Fitting a helical minibinder to an archaeal 5'-deoxynucleotidase

This site on the 5'-deoxynucleotidase of a Candidatus Aenigmatarchaeota archaeon mixes greasy and polar chemistry. A loop carries tryptophan, phenylalanine and histidine beside lysine and asparagine, while nearby helices add hydrophobic patches and more charges. A binder has to cover nonpolar surface without stripping water from polar groups and leaving them unpaired.

Target sequence: MDIIKFFSKIRKLKEIERSGWIVSGVKKPESVADHSFGVALLVMLLGKNKNIDLEKALKMALIHDLGEAITGDIITWKNFHATKEDKEKKEETAMNKIAKDFGETGKEIKKLWEEYREAETPEAKFVKSIDKLEMILQAKEYTENRKNLNPYIETFFNPENLKEVKDKEIKNLLENIISLYRSKPLKNL

Starting minibinder, 91 residues: MESFEEKLERFKNADPEEQDKLADELYKEAEEKSDEHLLKVYKAAMDILKKKIKRYKAEGSYSKKDVKQAEIDYFVVKAGYKKTEKKLKSQ

This is the structural model for those sequences.
Amino acid sequence: MDIIKFFSKIRKLKEIERSGWIVSGVKKPESVADHSFGVALLVMLLGKNKNIDLEKALKMALIHDLGEAITGDIITWKNFHATKEDKEKKEETAMNKIAKDFGETGKEIKKLWEEYREAETPEAKFVKSIDKLEMILQAKEYTENRKNLNPYIETFFNPENLKEVKDKEIKNLLENIISLYRSKPLKNL
Amino acid sequence: MESFEEKLERFKNADPEEQDKLADELYKEAEEKSDEHLLKVYKAAMDILKKKIKRYKAEGSYSKKDVKQAEIDYFVVKAGYKKTEKKLKSQ
Repeated sequence: MDIIKFFSKIRKLKEIERSGWIVSGVKKPESVADHSFGVALLVMLLGKNKNIDLEKALKMALIHDLGEAITGDIITWKNFHATKEDKEKKEETAMNKIAKDFGETGKEIKKLWEEYREAETPEAKFVKSIDKLEMILQAKEYTENRKNLNPYIETFFNPENLKEVKDKEIKNLLENIISLYRSKPLKNL
Repeated sequence: MESFEEKLERFKNADPEEQDKLADELYKEAEEKSDEHLLKVYKAAMDILKKKIKRYKAEGSYSKKDVKQAEIDYFVVKAGYKKTEKKLKSQ
């Protein structure tokens, strides 16, 4: 595997700002790499006592957004942006390119990404749940510490985000965080 | 045959249901043509959403949820506009 060429993908992830925070009006938001680091660290901390292959879950967390080095962080919305299907096709094409460009390691990364996308294994379900947890925790931090955010930030606290959260402990934690955010009497009064 | 500009003008004046259909058509056509066409689509959508938000706030018959949804839609479109504008400036 060409490590120098692969490092260029890593560097790109460090430069790509998360689109959801850009839409929310967050200045200098976390990068895709920052997000992936946060997911991996939370997988390490919260996966310790799970009946899962923790090494696989950590690898999955690190690479789950690697295709964004090629696609960028695609905004999907009702109108004027990529559909969910368009985003999925572009992500698959990006991961096919990684598999083609980086030999056996690239093929292994693509297989791991496919497992993550399919969300059928305990590891994939856990990592997807942590992905949602990291996102919502990051949104909470921004609402507490940043000024001039617009109403888009509130979409991260919509209970509908929990429909795909399959890990019961993570879902319970997220329900508590969302409930607390939506019921802040002193802030909302 | 309707030009891009004629379709864009029809979009600005259409009712909401027709606007949703035209929005998808205009976005796809503009994406194939150029980033300058995309800016035109985003600008028109922003102007429509600004007017909608102003009307919703003024008329009082619309729920706070409806106003908030329109504001959210506006900021998503604005993000697309700014991303495209930045891309053009870097060319």

All structures here are predicted, and every outcome is computed from them rather than measured. Each step edits the parent, meaning the best binder so far. Residues belong to the binder unless identified as the target's.

Step 1, A45N/I72T, is predicted to destabilize the complex. In helix 3, Ala45 rests against target Phe80, whereas the polar Asn45 finds no lasting partner, and Phe11 and Val41 also lose that ring. In helix 4, Thr72 keeps target Trp77 and Tyr152 but gives up the isoleucine's reach to target Pro151 and Thr155. Either loss of nonpolar packing could be responsible, and the parent stays.

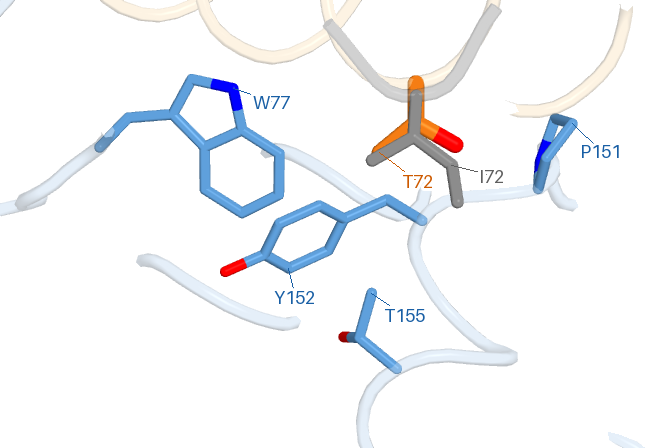
I72T is shown with the old side chain in gray, the new one in orange, and target Trp77, Pro151, Tyr152 and Thr155 in blue. Here and below, any dashes link polar atoms that lie close in one sampled model; the text counts only contacts that most of the models share.

Step 2, D20P/F75R/A79L, is predicted to diminish binding greatly. In the parent, Asp20 forms a salt bridge with target Lys78, Phe75 lies against target Asn150 and Pro151, and Ala79 meets target Val23. The variant cannot be placed reliably, so its contacts are unknown. Proline may disturb helix 2, arginine brings charge to a packing position, and leucine may crowd a tight space. None is kept.

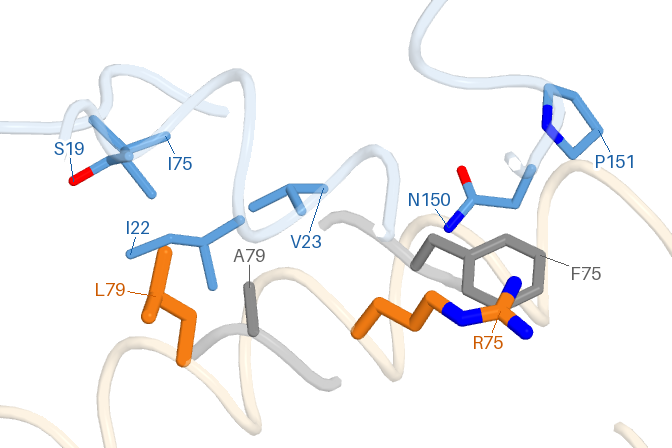
A79L and F75R are shown with target Ile22, Val23, Asn150 and Pro151.

In step 3, I72M/F75T is predicted to destabilize the complex. Met72 holds target Tyr152 and Thr155 but loses target Trp77 and Pro151, while the small Thr75 only grazes target Val23 and Asn150. The binder shifts, gaining some loop contacts and losing others. The original side chains may help seat helix 4, and both remain.

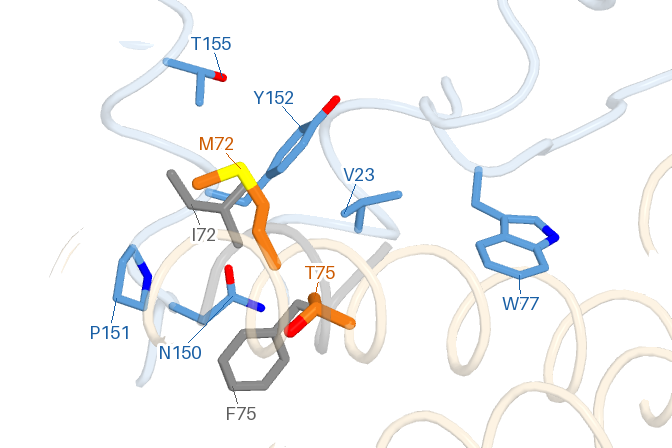
I72M and F75T appear with target Val23, Trp77, Asn150, Pro151, Tyr152 and Thr155.

Step 4, D24Q/K83I, is predicted to boost binding. Asp24 in helix 2 makes a hydrogen bond to target Asn79; Gln24 packs against that residue, and their backbones share a hydrogen bond. In helix 4, Lys83 has no steady partner, but Ile83 meets target Ile22. Ala79 also gains target Ile22, Val76 gains target Val23, and Tyr27 gains target Ala82. The wider packing plausibly outweighs losing the Asp20 salt bridge and the contacts of Tyr42 with target Phe80, though neither edit can be credited alone. This variant becomes the parent.

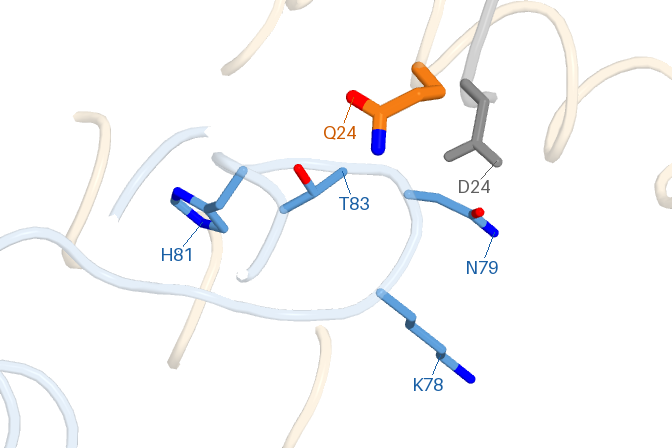
D24Q is shown with target Lys78, Asn79, His81 and Thr83.

Step 5 brings Y27L/F75L, which is predicted to destabilize the complex severely. Tyr27 in helix 2 spans target Phe80, His81 and Ala82 and makes a hydrogen bond to the alanine's backbone. Leu27, shorter and without a hydroxyl, loses target Ala82, and Gln24 lets go of target Asn79. Leu75 still meets target Asn150. The visible losses point toward position 27, but the edits are not separated, and both are dropped.

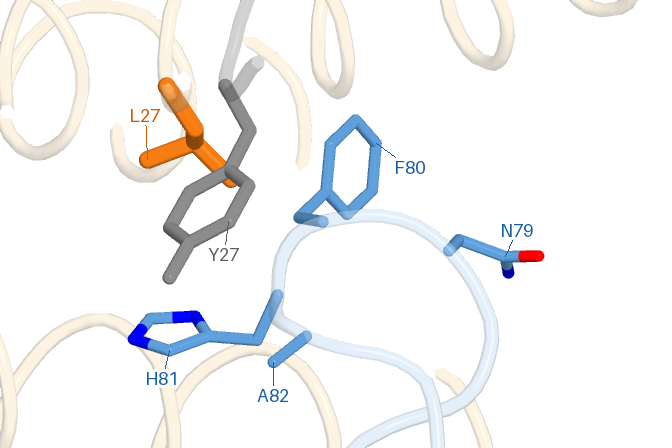
Y27L is shown with target Asn79, Phe80, His81 and Ala82.

In step 6, Y27V/K68V is predicted to diminish binding. Val27 reaches only target Phe80. In helix 4, Lys68 lies against target Pro151 and pairs with target Glu154, whereas the uncharged Val68 merely brushes the proline. Valine covers less of the loop than leucine does, yet this variant suffers less, hinting that F75L shares the blame in step 5. The parent stands.

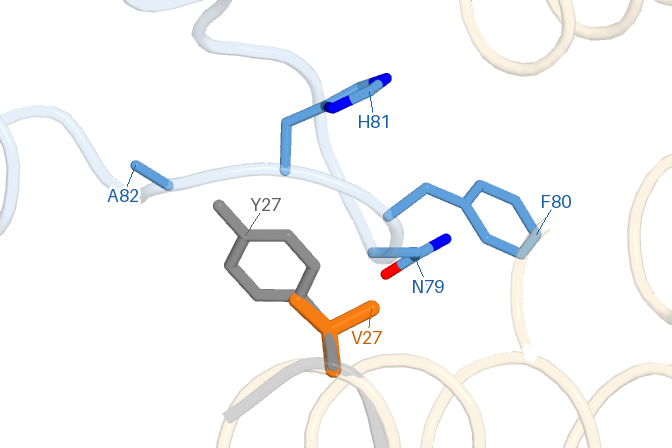
Y27V appears with target Asn79, Phe80, His81 and Ala82.

Step 7, K28R/Q69I, leaves predicted binding about the same. Arg28 in helix 2 turns a glancing contact with target Asp86 into a salt bridge. Ile69 loses the glutamine's faint touch on target Trp77, and Gln24 stops packing against target Asn79. A salt bridge may earn little when water already satisfies both charges. The edits are not retained.

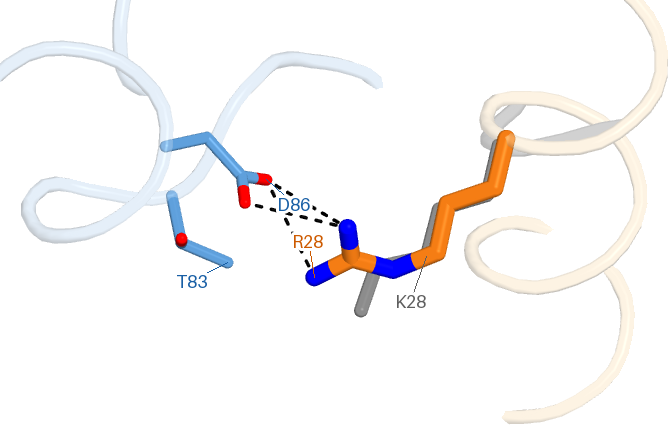
K28R is shown with target Thr83 and Asp86.

Step 8, E31D/H37F/Q69E, is predicted to stabilize the complex. Asp31 in helix 2 keeps the salt bridge to target Lys90 with a shorter side chain. Neither Phe37 in helix 3 nor Glu69 in helix 4 contacts the target steadily, although Asp73 now packs against target Lys78. These contacts do not clearly explain the gain, which might reflect a less flexible ion pair or changes within the binder. All three edits enter the parent.

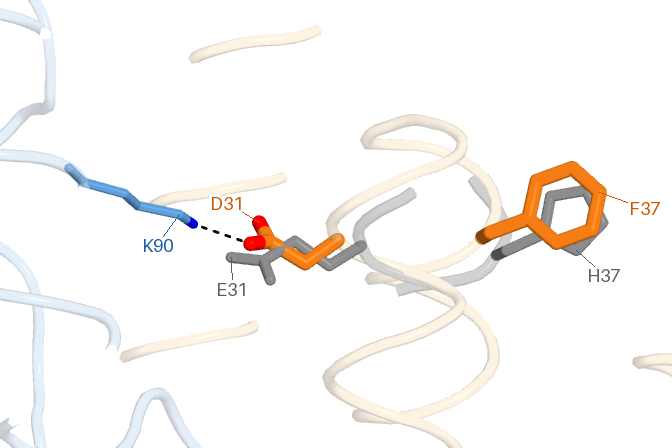
E31D and H37F are shown with target Lys90.

With K51E/V77S in step 9, the predicted stability of the complex is essentially unchanged. Position 51 in helix 3 has no steady target contact with either charge. Ser77 gives up the valine's packing against target Phe80 and only skims target His81. Phe11 and Val41 regain target Phe80, perhaps offsetting this and the lost Gln24 backbone hydrogen bond. The parent is kept.

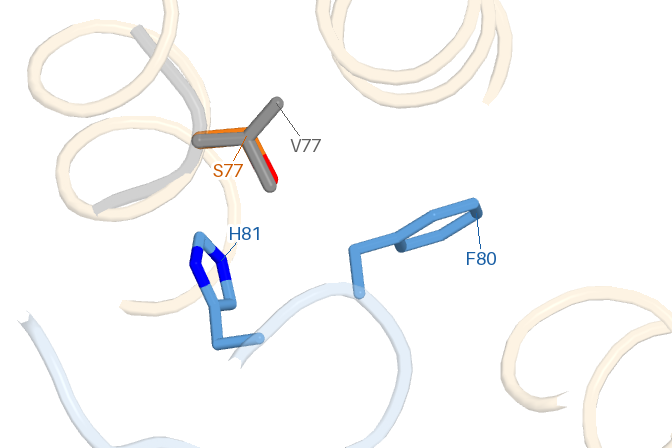
V77S appears with target Phe80 and His81.

Step 10, E71M/D73F, is predicted to diminish binding. Both positions lie in helix 4, and 71 has no steady target partner before or after. Asp73 makes a hydrogen bond to target Trp77 and a salt bridge to target Lys78. Phe73 trades these for packing against target Trp77 and Phe80, while Ala23 and Gln24 lose their links to target Asn79. Aromatic contact seems a poor substitute for this polar network, and the variant is set aside.

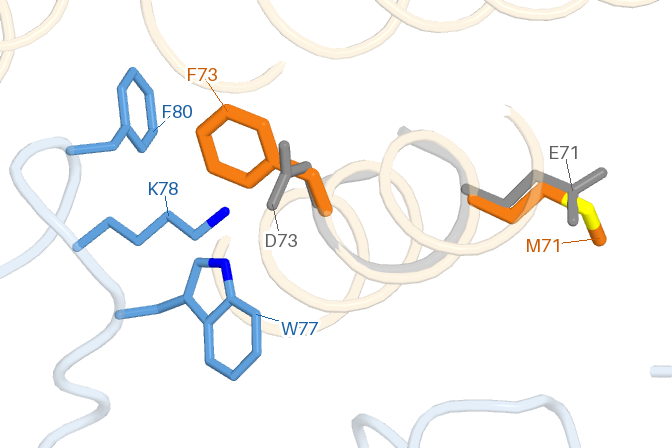
D73F and E71M are shown with target Trp77, Lys78 and Phe80.

In step 11, I48V/D73F is predicted to destabilize the complex. Position 48 in helix 3 makes no lasting target contact as either residue. Phe73 again exchanges polar bonds for ring packing, the links to target Asn79 disappear, and Tyr27 loses target Phe80 as Tyr42 gains it. The recurrence with a different companion edit casts suspicion on D73F. The parent stays.

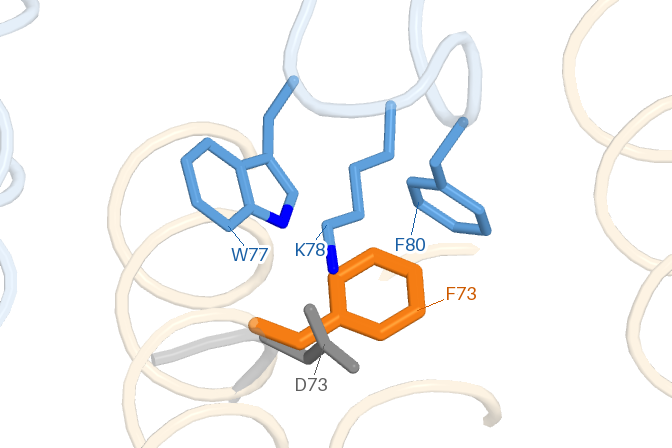
D73F is shown with target Trp77, Lys78 and Phe80.

Step 12, I48V/D73F/K82M, is predicted to diminish binding. Met82 in helix 4 brushes target Ile22, where the lysine has no steady contact, and Phe73 packs as before. This time the Gln24 backbone hydrogen bond survives, so its loss cannot be the whole explanation for the Phe73 variants. These edits are discarded.

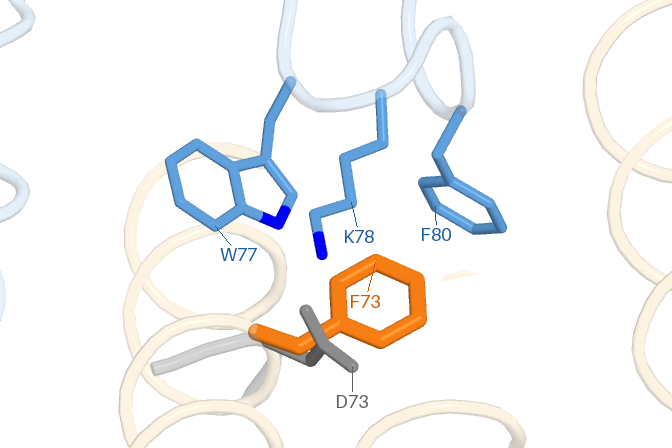
D73F appears beside target Trp77, Lys78 and Phe80.

Step 13 introduces Y42A/I72T and is predicted to destabilize the complex. Tyr42 in helix 3 both packs against target His81 and forms a hydrogen bond with it, and alanine does neither. Thr72 loses target Pro151, as in step 1, suggesting that threonine is too short for this patch. Either loss could matter, and the parent remains.

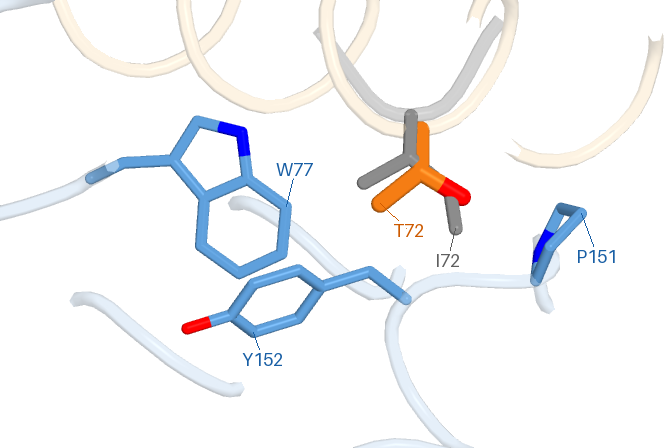
I72T is shown with target Trp77, Pro151 and Tyr152.

In step 14, D73F/V77S/K82M is predicted to diminish binding. Phe73 again lacks the aspartate's polar bonds, and the links to target Asn79 are lost. Ser77 only grazes target Phe80 and His81, as Met82 does target Ile22. A smaller neighbor one helical turn away apparently does not rescue the phenylalanine, and nothing is carried forward.

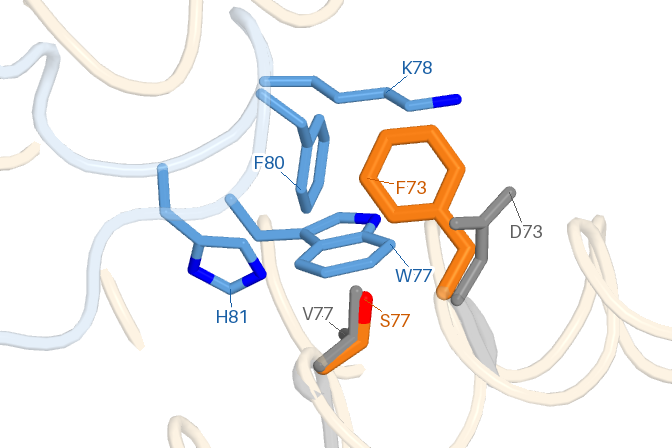
D73F and V77S are shown with target Trp77, Lys78, Phe80 and His81.

Step 15, A58S/K65E/K82M, is predicted to leave binding much as it is. Positions 58 and 65 have no steady target contact before or after, and Met82 scarcely reaches target Ile22. This suggests that K82M is not the main liability in steps 12 and 14. The parent is unchanged.

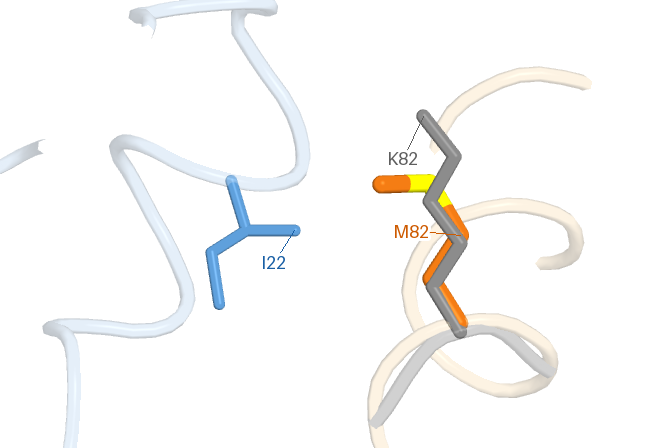
K82M is shown with target Ile22.

Step 16, L49I/V77I/A79V, is predicted to destabilize the complex sharply. Ile49 in helix 3 firms up a faint contact with target Phe80, and Ile77 keeps that ring. Val79 retains target Ile22 and Val23 and adds target Ile75, but Ile83 loses target Ile22. The contacts alone do not explain so large a drop. Bulk at 79 may wedge helix 4 outward, which would also fit the leucine in step 2, but neither step isolates it. The edits are dropped.

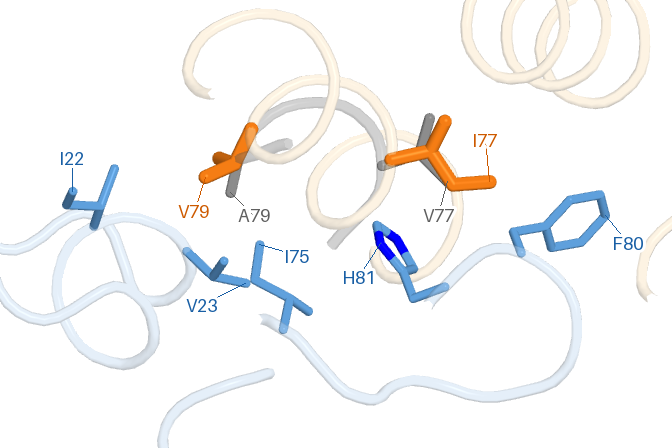
A79V and V77I are shown with target Ile22, Val23, Ile75, Phe80 and His81.

The best design is the parent from step 8, carrying D24Q/E31D/H37F/Q69E/K83I. Together these edits are predicted to boost binding greatly over the start, with a confidently modelled interface.

Final sequence: MESFEEKLERFKNADPEEQDKLAQELYKEADEKSDEFLLKVYKAAMDILKKKIKRYKAEGSYSKKDVKEAEIDYFVVKAGYKITEKKLKSQ

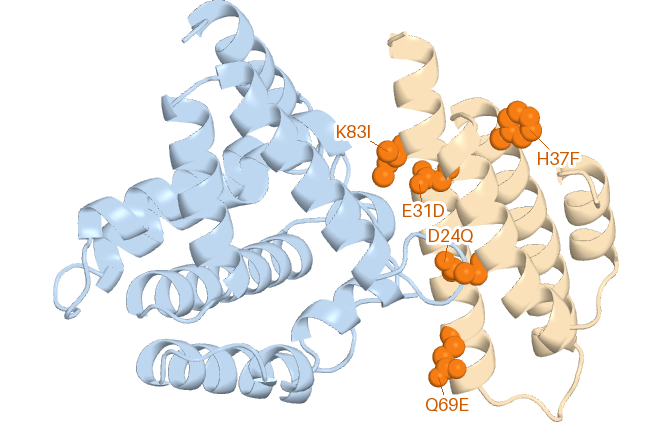
The whole final complex is shown with the target in pale blue, the binder in pale orange, and side chains that differ from the start as orange spheres.

The predictions favor a binder that grips the target's loop with both packing and polar bonds. That means tyrosines at 27 and 42 against target His81, Ala23, Ala45 and Tyr27 around target Phe80, Gln24 backbone to backbone with target Asn79, and aspartate at 73 for target Trp77 and Lys78. Position 77 appears more tolerant. Asp31 and Lys68 supply complementary charges for target Lys90 and Glu154.

Along helix 4, the predictions favor nonpolar side chains of matched size: Ile72 and Val76 against target Trp77 and Tyr152, Phe75 beside target Asn150, and a small Ala79 with a larger Ile83 at target Ile22. Although every edit is tested alongside others, the modelled trends argue against phenylalanine at 73, added bulk at 79, smaller residues at 27, 42, 72 or 75, and a polar one at 45.